The target is an IclR helix-turn-helix domain-containing protein from unclassified Candidatus Kentron.

Target sequence: MSERNMALEKALGILDLLMDHFTEGLTPMEIAKATGMSPPAVTRAIHTLRDTGHAEQMPENGRWRASHELARKATYILQSLDTARRRTEESLARITRT

Starting minibinder sequence: MLSEKEKRFLRRILEYAESNDLKELYKEIKDLEREIEKVAKELKAAKSGEEAHKLFKEFILLAIILQIGADLYKSKVNS

In silico complex, binder last:
């Protein structure tokens, strides 16, 4: 597995951790301690999560948490799956271009 | 920590995309869609807050992995 692929897997592991601490968030040091990752690796991973819209830094204390957009994304996906049962595969084919 | 199921989907999607095995990438994406539907049904039927939270996290992580896979497939087809 390439270094980029390992980094992506670790970033999603951080997101899983952040979802358990949604209200209070975590500091990068707390994330490093919980994951066993180095502080520079944590910083790169949380910045990737931020840039993709999955994590956010709280402005009042600088702690990191899962983005509030995750609940909205979940709702949209559930609604799309219910609609797609009637429309079959077209919604997903648009994403995959087959 | 990601579950073994989540790791397996992610790793297979990334490997198939890297190797340009687009037929297998598409199949893996369709398998993931079915797994997401299964998890969504389980989430709707969850009987406790602890179960709902666990299923919600699984649903979100699988959905993100699907988005990664779909974006990679689209990129490979368009390149």
């Amino acid at each position: 597995m390439s270094e980029r692929n390992m980094a992506l897997e670790k970033a999603l592991g951080i997101l899983d951790l952040l979802m358990d601490h949604f209200t209070e968030g975590l500091t990068p040091m707390e994330i490093a301690k919980a994951t066993g990752m180095s502080p520079p690796a944590v910083t790169r991973a949380i910045h990737t999560l931020r840039d993709t819209g999955h994590a956010e830094q709280m402005p009042e204390n600088g702690r990191w948490r899962a983005s509030h957009e995750l609940a909205r994304k979940a709702t949209y996906i559930l609604q799309s799956l219910d609609t797609a049962r009637r429309r079959t595969e077209e919604s997903l084919a648009r994403i995959t271009r087959t | 920590m990601l579950s073994e199921k989540e790791k397996r989907f992610l790793r297979r999607i990334l490997e198939y995309a890297e190797s340009n095995d687009l037929k297998e990438l598409y199949k893996e994406i369709k398998d993931l869609e079915r797994e997401i539907e299964k998890v969504a049904k389980e989430l709707k039927a969850a009987k406790s807050g602890e179960e709902a939270h666990k299923l919600f996290k699984e649903f979100i992580l699988l959905a993100i992995i699907l988005q990664i896979g779909a974006d990679l497939y689209k990129s490979k087809v368009n390149s």

All structures here are computed rather than measured, so every outcome and effect on binding is a prediction.

## Trial 1: E37D, K44R and K74R

With the replacements E37D, K44R and K74R, the binder ranks about level with the starting sequence, which remains the working design. In binder helix 2, Glu37 grazes target Leu81 and Arg85, whereas the shorter Asp37 grazes only Leu81. Binder positions 44 and 74 make no lasting target contact before or after. Keeping the same charges at peripheral sites probably explains the tolerance.

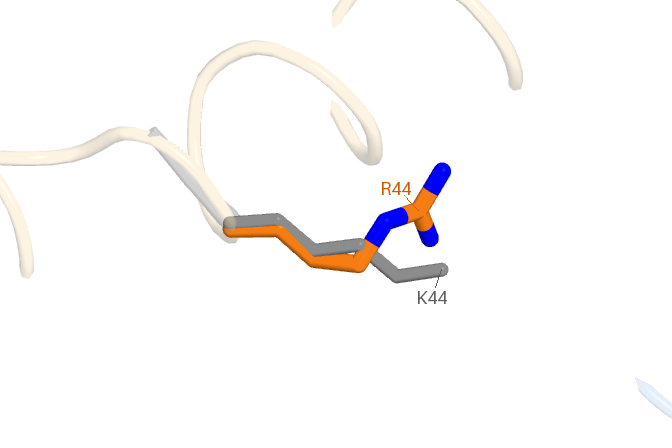
K44R is shown with the old binder laid onto the new pose, the old side chain gray and the new orange; target residues, blue in other close-ups, are too distant to appear. Each close-up shows one of several predicted models, with close polar atoms joined by dashes; the discussion ignores those that don't recur across predictions.

## Trial 2: R11N, A63L and I64K

Together, R11N, A63L and I64K rank far worse than the working design. Binder Arg11 originally lies against target Met1 and forms a salt bridge with Glu9, while in helix 3, binder Ala63 brushes target Ile77 and binder Ile64 rests on target His54. The variant cannot be placed reliably on the target. Burying a lysine charge may be costly, but no replacement is isolated.

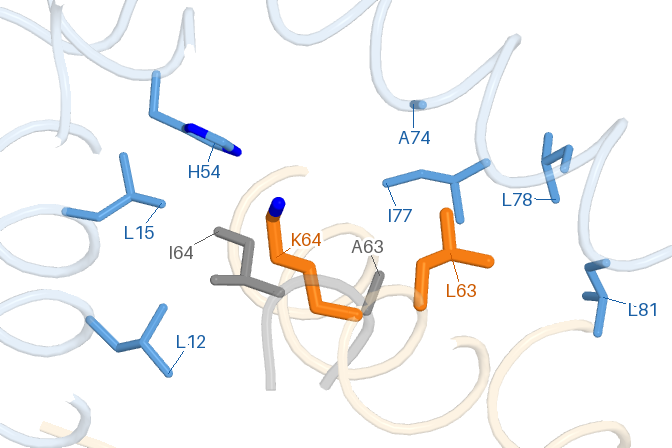
A63L and I64K are shown among target Leu12, Leu15, His54, Ala74, Ile77, Leu78 and Leu81.

## Trial 3: Q67Y

Q67Y underperforms the working design in silico. Gln67, in binder helix 3, hydrogen-bonds to target Lys73. The variant's binding mode is uncertain, but a rigid aromatic ring may fit this site less well than a flexible amide.

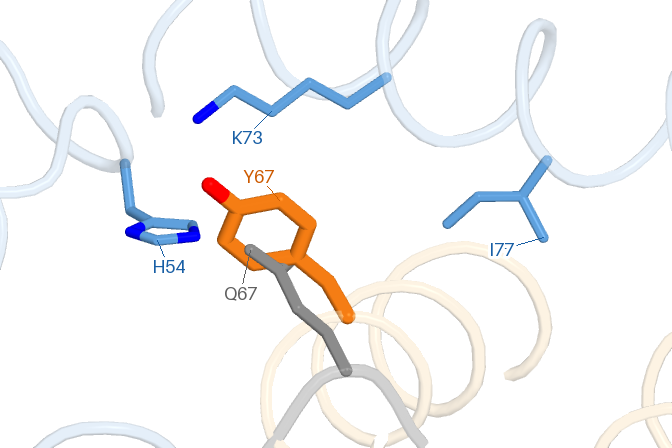
Q67Y is shown with target His54, Lys73 and Ile77.

## Trial 4: L10T and I60V

The pair L10T and I60V ranks worse. Binder Leu10 lies against target Glu9, and binder Ile60 sits in a nonpolar patch formed by target Met19, Leu70 and Ala74. Both replacements shrink the side chain and plausibly loosen packing, although no dependable model shows their contacts.

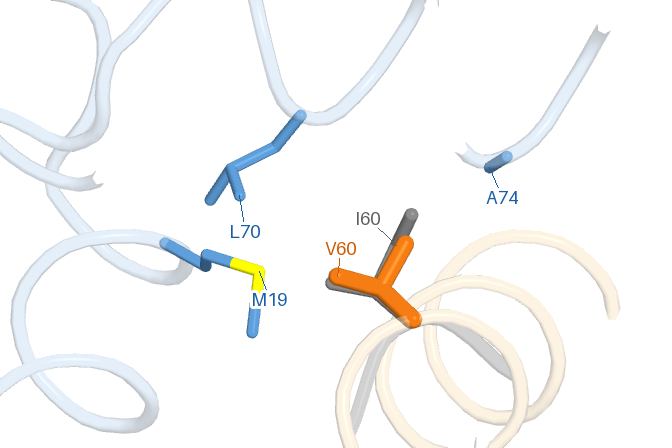
I60V is shown beside target Met19, Leu70 and Ala74.

## Trial 5: K7E, F56Y and F59T

A variant carrying K7E, F56Y and F59T underperforms in silico. In the working design, Lys7 skims target Glu9, binder Phe56 covers target Ala71, and binder Phe59 covers target Ala74 and Leu78. The new contacts are unresolved. Repulsion between glutamates, a hydroxyl on a nonpolar surface and the loss of a ring could each contribute.

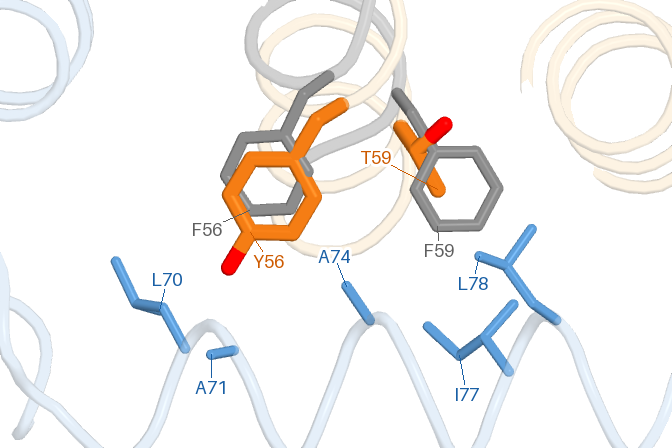
F56Y and F59T are shown with target Leu70, Ala71, Ala74, Ile77 and Leu78.

## Trial 6: K30M

K30M ranks better and enters the working design. Lys30, in binder helix 2, makes marginal contact with target Glu89, while Met30 has no consistent partner. Elsewhere, binder Leu61 gains packing against target Leu15, and binder Lys44 approaches the like-charged target Arg85. The benefit may be indirect, through a small shift in how the helices sit.

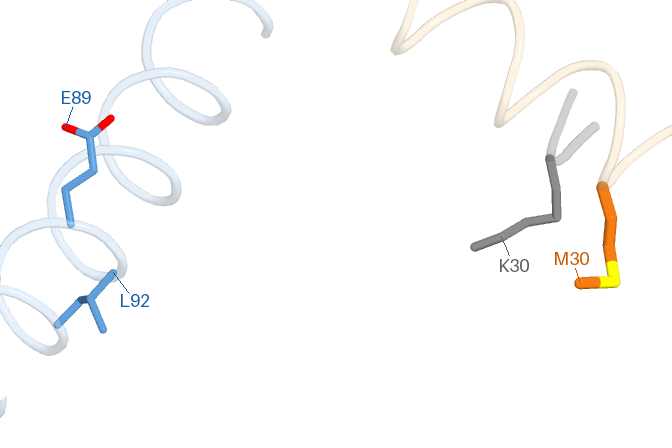
K30M is shown with target Glu89 and Leu92.

## Trial 7: F56W and I60W

Introducing F56W and I60W makes the new working design rank far worse. Binder Phe56 contacts target Ala71 and Ala74, and binder Ile60 contacts target Met19, Leu70 and Ala74. No trustworthy complex emerges with the tryptophans, which together may be too bulky for this surface.

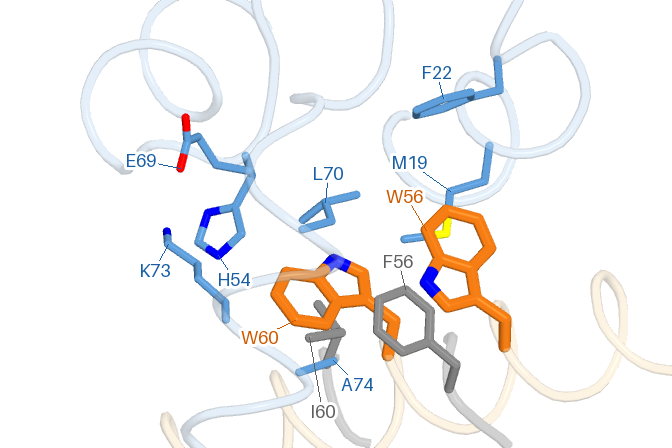
F56W and I60W are shown amid target residues including Met19, Phe22, Leu70 and Ala74.

## Trial 8: K7M

K7M underperforms in silico by a wide margin. In binder helix 1, Lys7 only grazes target Glu9, whereas Met7 packs against it, and binder Leu61 loses target Leu15. Closer packing may be a poor substitute for a positive charge beside a glutamate, though these contacts do not fully explain so large a drop.

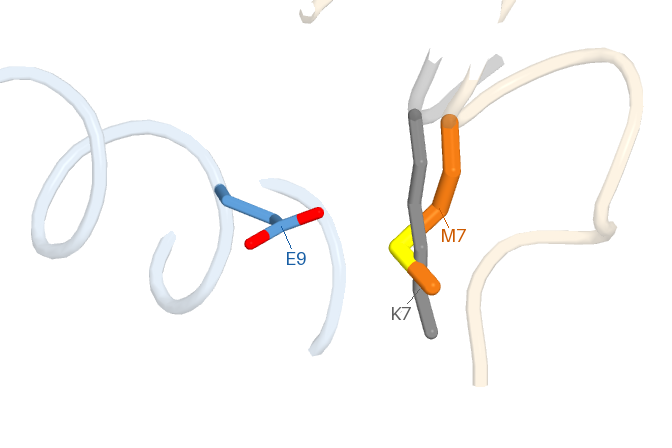
K7M is shown next to target Glu9.

## Trial 9: R11S, A40L and L72D

The combination of R11S, A40L and L72D ranks far better and becomes the working design. Binder Ser11 gives up the arginine's contacts with target Met1 and Glu9 and lightly touches target Asn5. Binder Leu40 brushes target Leu78, where alanine also brushes Leu81. In binder helix 3, Asp72 replaces an unengaged leucine and forms a salt bridge with target Arg4.

Binder Lys7 now takes over the salt bridge to target Glu9, and binder Leu2 and Leu10 gain packing on target Glu9 and Leu8, respectively. Binder Lys44 loses both a salt bridge to target Asp82 and its proximity to target Arg85. The reorganized charge pairs plausibly help, but no single replacement can be credited.

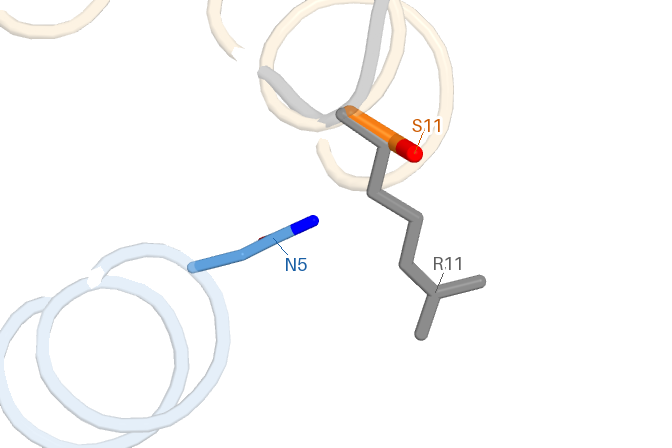
R11S is shown near target Asn5, with the old binder laid onto the new pose.

## Trial 10: F59L

Against the updated working design, F59L ranks far worse. Phe59, in binder helix 3, rests on target Ala74 and Leu78, while leucine keeps no regular contact. Hydrophobicity alone seems insufficient, and the site probably needs the reach and breadth of the ring.

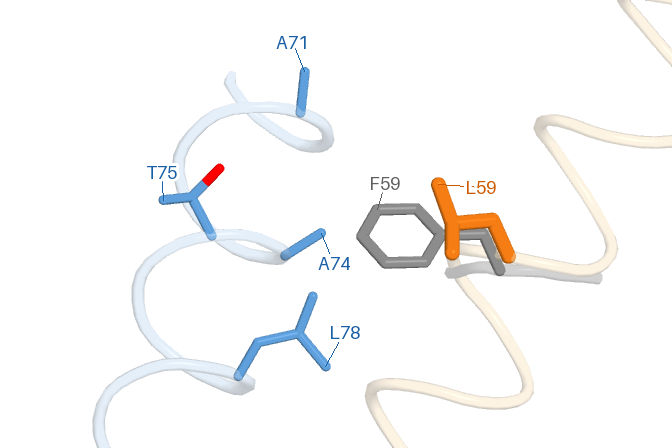
F59L is shown with target Ala71, Ala74, Thr75 and Leu78.

## Trial 11: L10I

L10I heavily underperforms in silico. Binder Ile10 retains the leucine's contacts with target Leu8 and Glu9 and adds Leu12, but the salt bridge from binder Lys7 to target Glu9 disappears. Isoleucine branches closer to the backbone, which may shift helix 1 enough to outweigh the added packing.

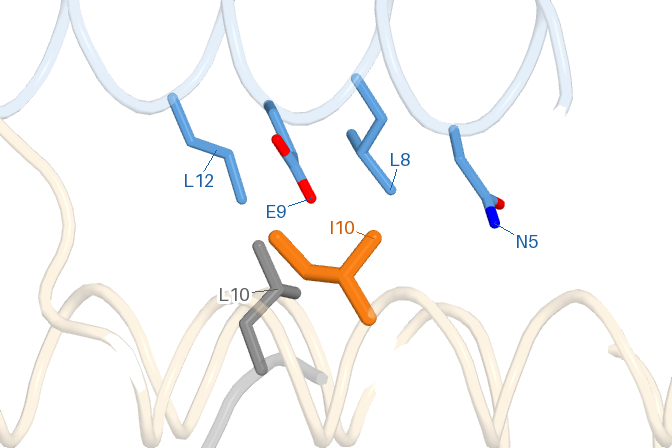
L10I is shown among target Asn5, Leu8, Glu9 and Leu12.

## Trial 12: L2A and H53L

With L2A and H53L, the binder ranks far worse. Leu2, in the binder's N-terminal loop, lies on target Glu9 and Leu12, and binder His53 hydrogen-bonds to target Asp20. The variant's placement is uncertain. Alanine offers less packing surface and a leucine side chain cannot hydrogen-bond, so either could be responsible.

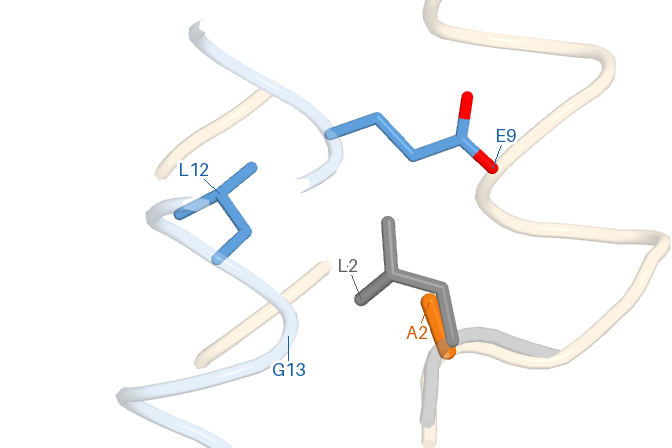
L2A is shown with target Glu9, Leu12 and Gly13, with the variant laid onto the earlier design's pose.

## Trial 13: I13V

I13V ranks far worse than the working design. Neither side chain at this helix 1 position steadily touches the target. Nevertheless, binder Leu61 and Ile65 lose target Leu12, which binder Leu10 picks up, and binder Asp72 loses its salt bridge to target Arg4. Ile13 may brace the binder's helices and thereby position its interface residues.

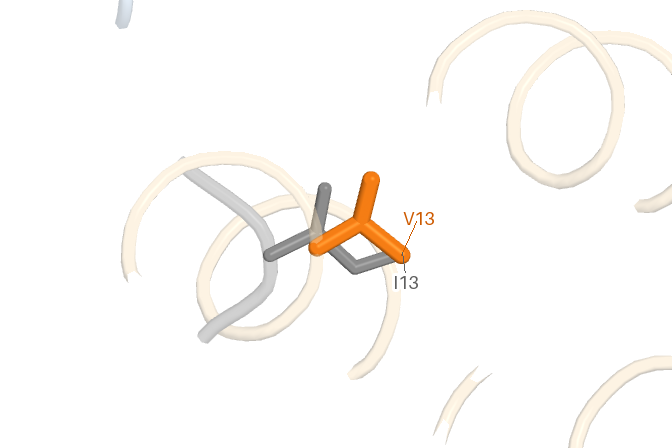
I13V is shown with no target residue near enough to draw.

## Trial 14: M30G, I60F and D72M

Combined, M30G, I60F and D72M greatly underperform in silico. Beforehand, binder Met30 grazes target Arg85, binder Ile60 contacts target Met19 and Leu70, and binder Asp72 pairs with target Arg4. No reliable arrangement is found afterwards. Possible causes include a helix weakened by glycine, crowding by phenylalanine and removal of the paired charge.

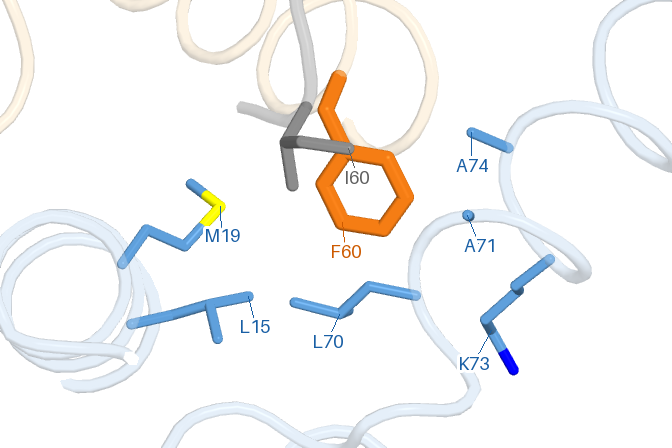
I60F is shown amid target Leu15, Met19, Leu70, Ala71, Lys73 and Ala74.

## Trial 15: L2Q, I64L and I68L

The replacements L2Q, I64L and I68L rank far worse as a group. Binder Leu2 contacts target Glu9 and Leu12, binder Ile64 meets target Leu12 and His54, and binder Ile68 meets target Leu8. The variant's contacts cannot be assigned, but added polarity or altered branching may spoil the fit around these target leucines.

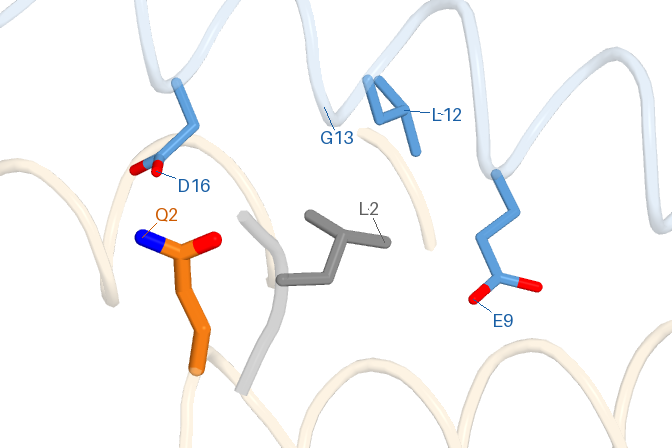
L2Q is shown with target Glu9, Leu12, Gly13 and Asp16, with the variant laid onto the earlier design's pose.

## Trial 16: E4K and E37K

E4K and E37K together outperform the working design in silico, and both are carried forward. Neither original glutamate holds a target contact, nor does binder Lys4, while binder Lys37 sits near the like-charged target Arg85. These local contacts do not explain the gain. It may arise elsewhere, as binder Ser11 now hydrogen-bonds to target Asn5 and binder Glu33 packs against target Leu81.

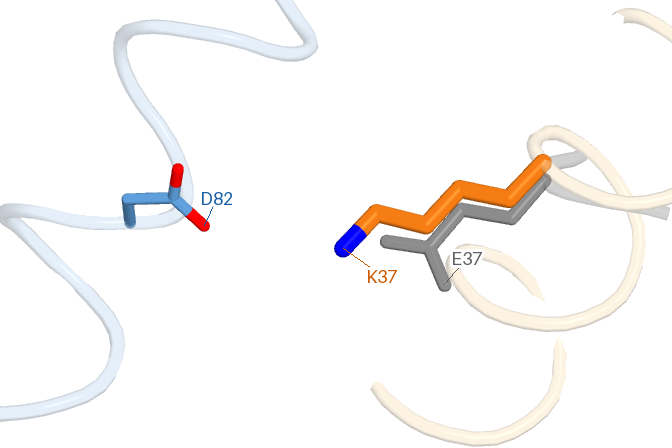
E37K is shown with target Asp82.

## Trial 17: M1G and L10I

Adding M1G and L10I gives a variant that ranks worse, so neither is kept. Binder Gly1 preserves the methionine's backbone hydrogen bond to target Asp16, and binder Ile10 again adds target Leu12 to Leu8 and Glu9. However, binder Lys7, Ser11 and Asp72 lose their polar links to target Glu9, Asn5 and Arg4, respectively. The Lys7 bridge also breaks with L10I alone, suggesting that isoleucine contributes here too.

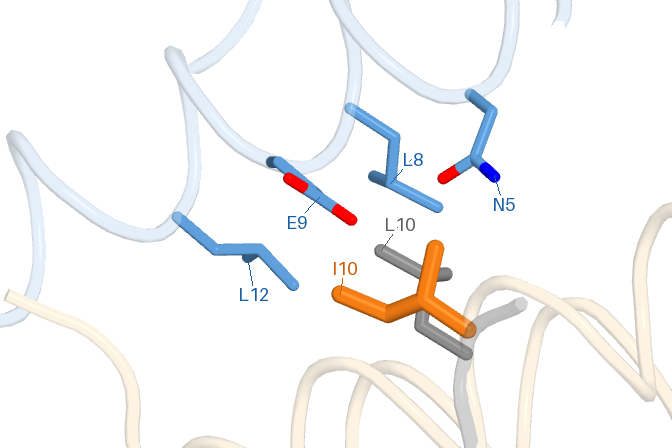
L10I is shown beside target Asn5, Leu8, Glu9 and Leu12.

## Overall design and interface preferences

The best design is that of trial 16, which carries E4K, R11S, K30M, E37K, A40L and L72D. It ranks far better than the start, and its interface is predicted with confidence.

Final sequence: MLSKKEKRFLSRILEYAESNDLKELYKEIMDLEREIKKVLKELKAAKSGEEAHKLFKEFILLAIILQIGADDYKSKVNS

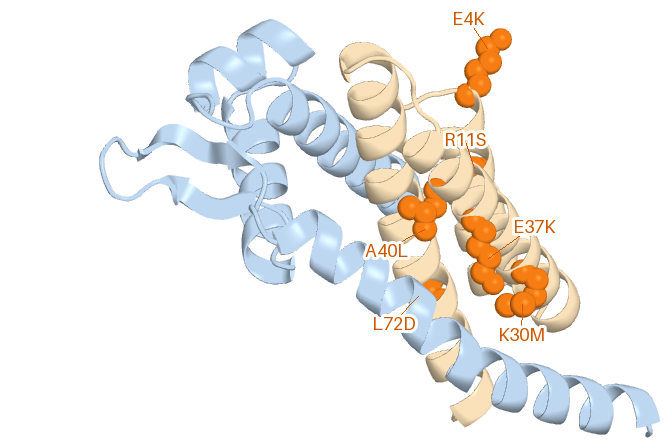
The whole final complex is shown with the target pale blue, the binder pale orange and side chains that differ from the start as orange spheres.

The predictions favor a closely fitted nonpolar face on binder helix 3. Binder Phe56 and Phe59 cover target Ala71 and Ala74, and binder Ile60 meets target Met19 and Leu70. Binder Leu61, Ile64, Ile65 and Ile68, joined by Leu2, Leu10 and Leu14, enclose the region around target Leu8 and Leu12. Single replacements support an aromatic ring at binder position 59, leucine at 10, isoleucine at 13, methionine over lysine at 30 and glutamine over tyrosine at 67.

Around this core, the models favor complementary polar groups: binder Lys7 for target Glu9, binder Lys57 for target Asp16 and Asp20, and binder Asp72 for target Arg4. Binder Ser11 and His53 supply hydrogen bonds to target Asn5 and Asp20, respectively.

The predictions argue against neutralizing binder Lys7, trimming Phe59 or Ile13, and placing isoleucine at position 10. Resizing binder Ile60, shortening Leu2 or making it polar, and charging position 64 also appear unfavorable, although that evidence comes only from combined replacements.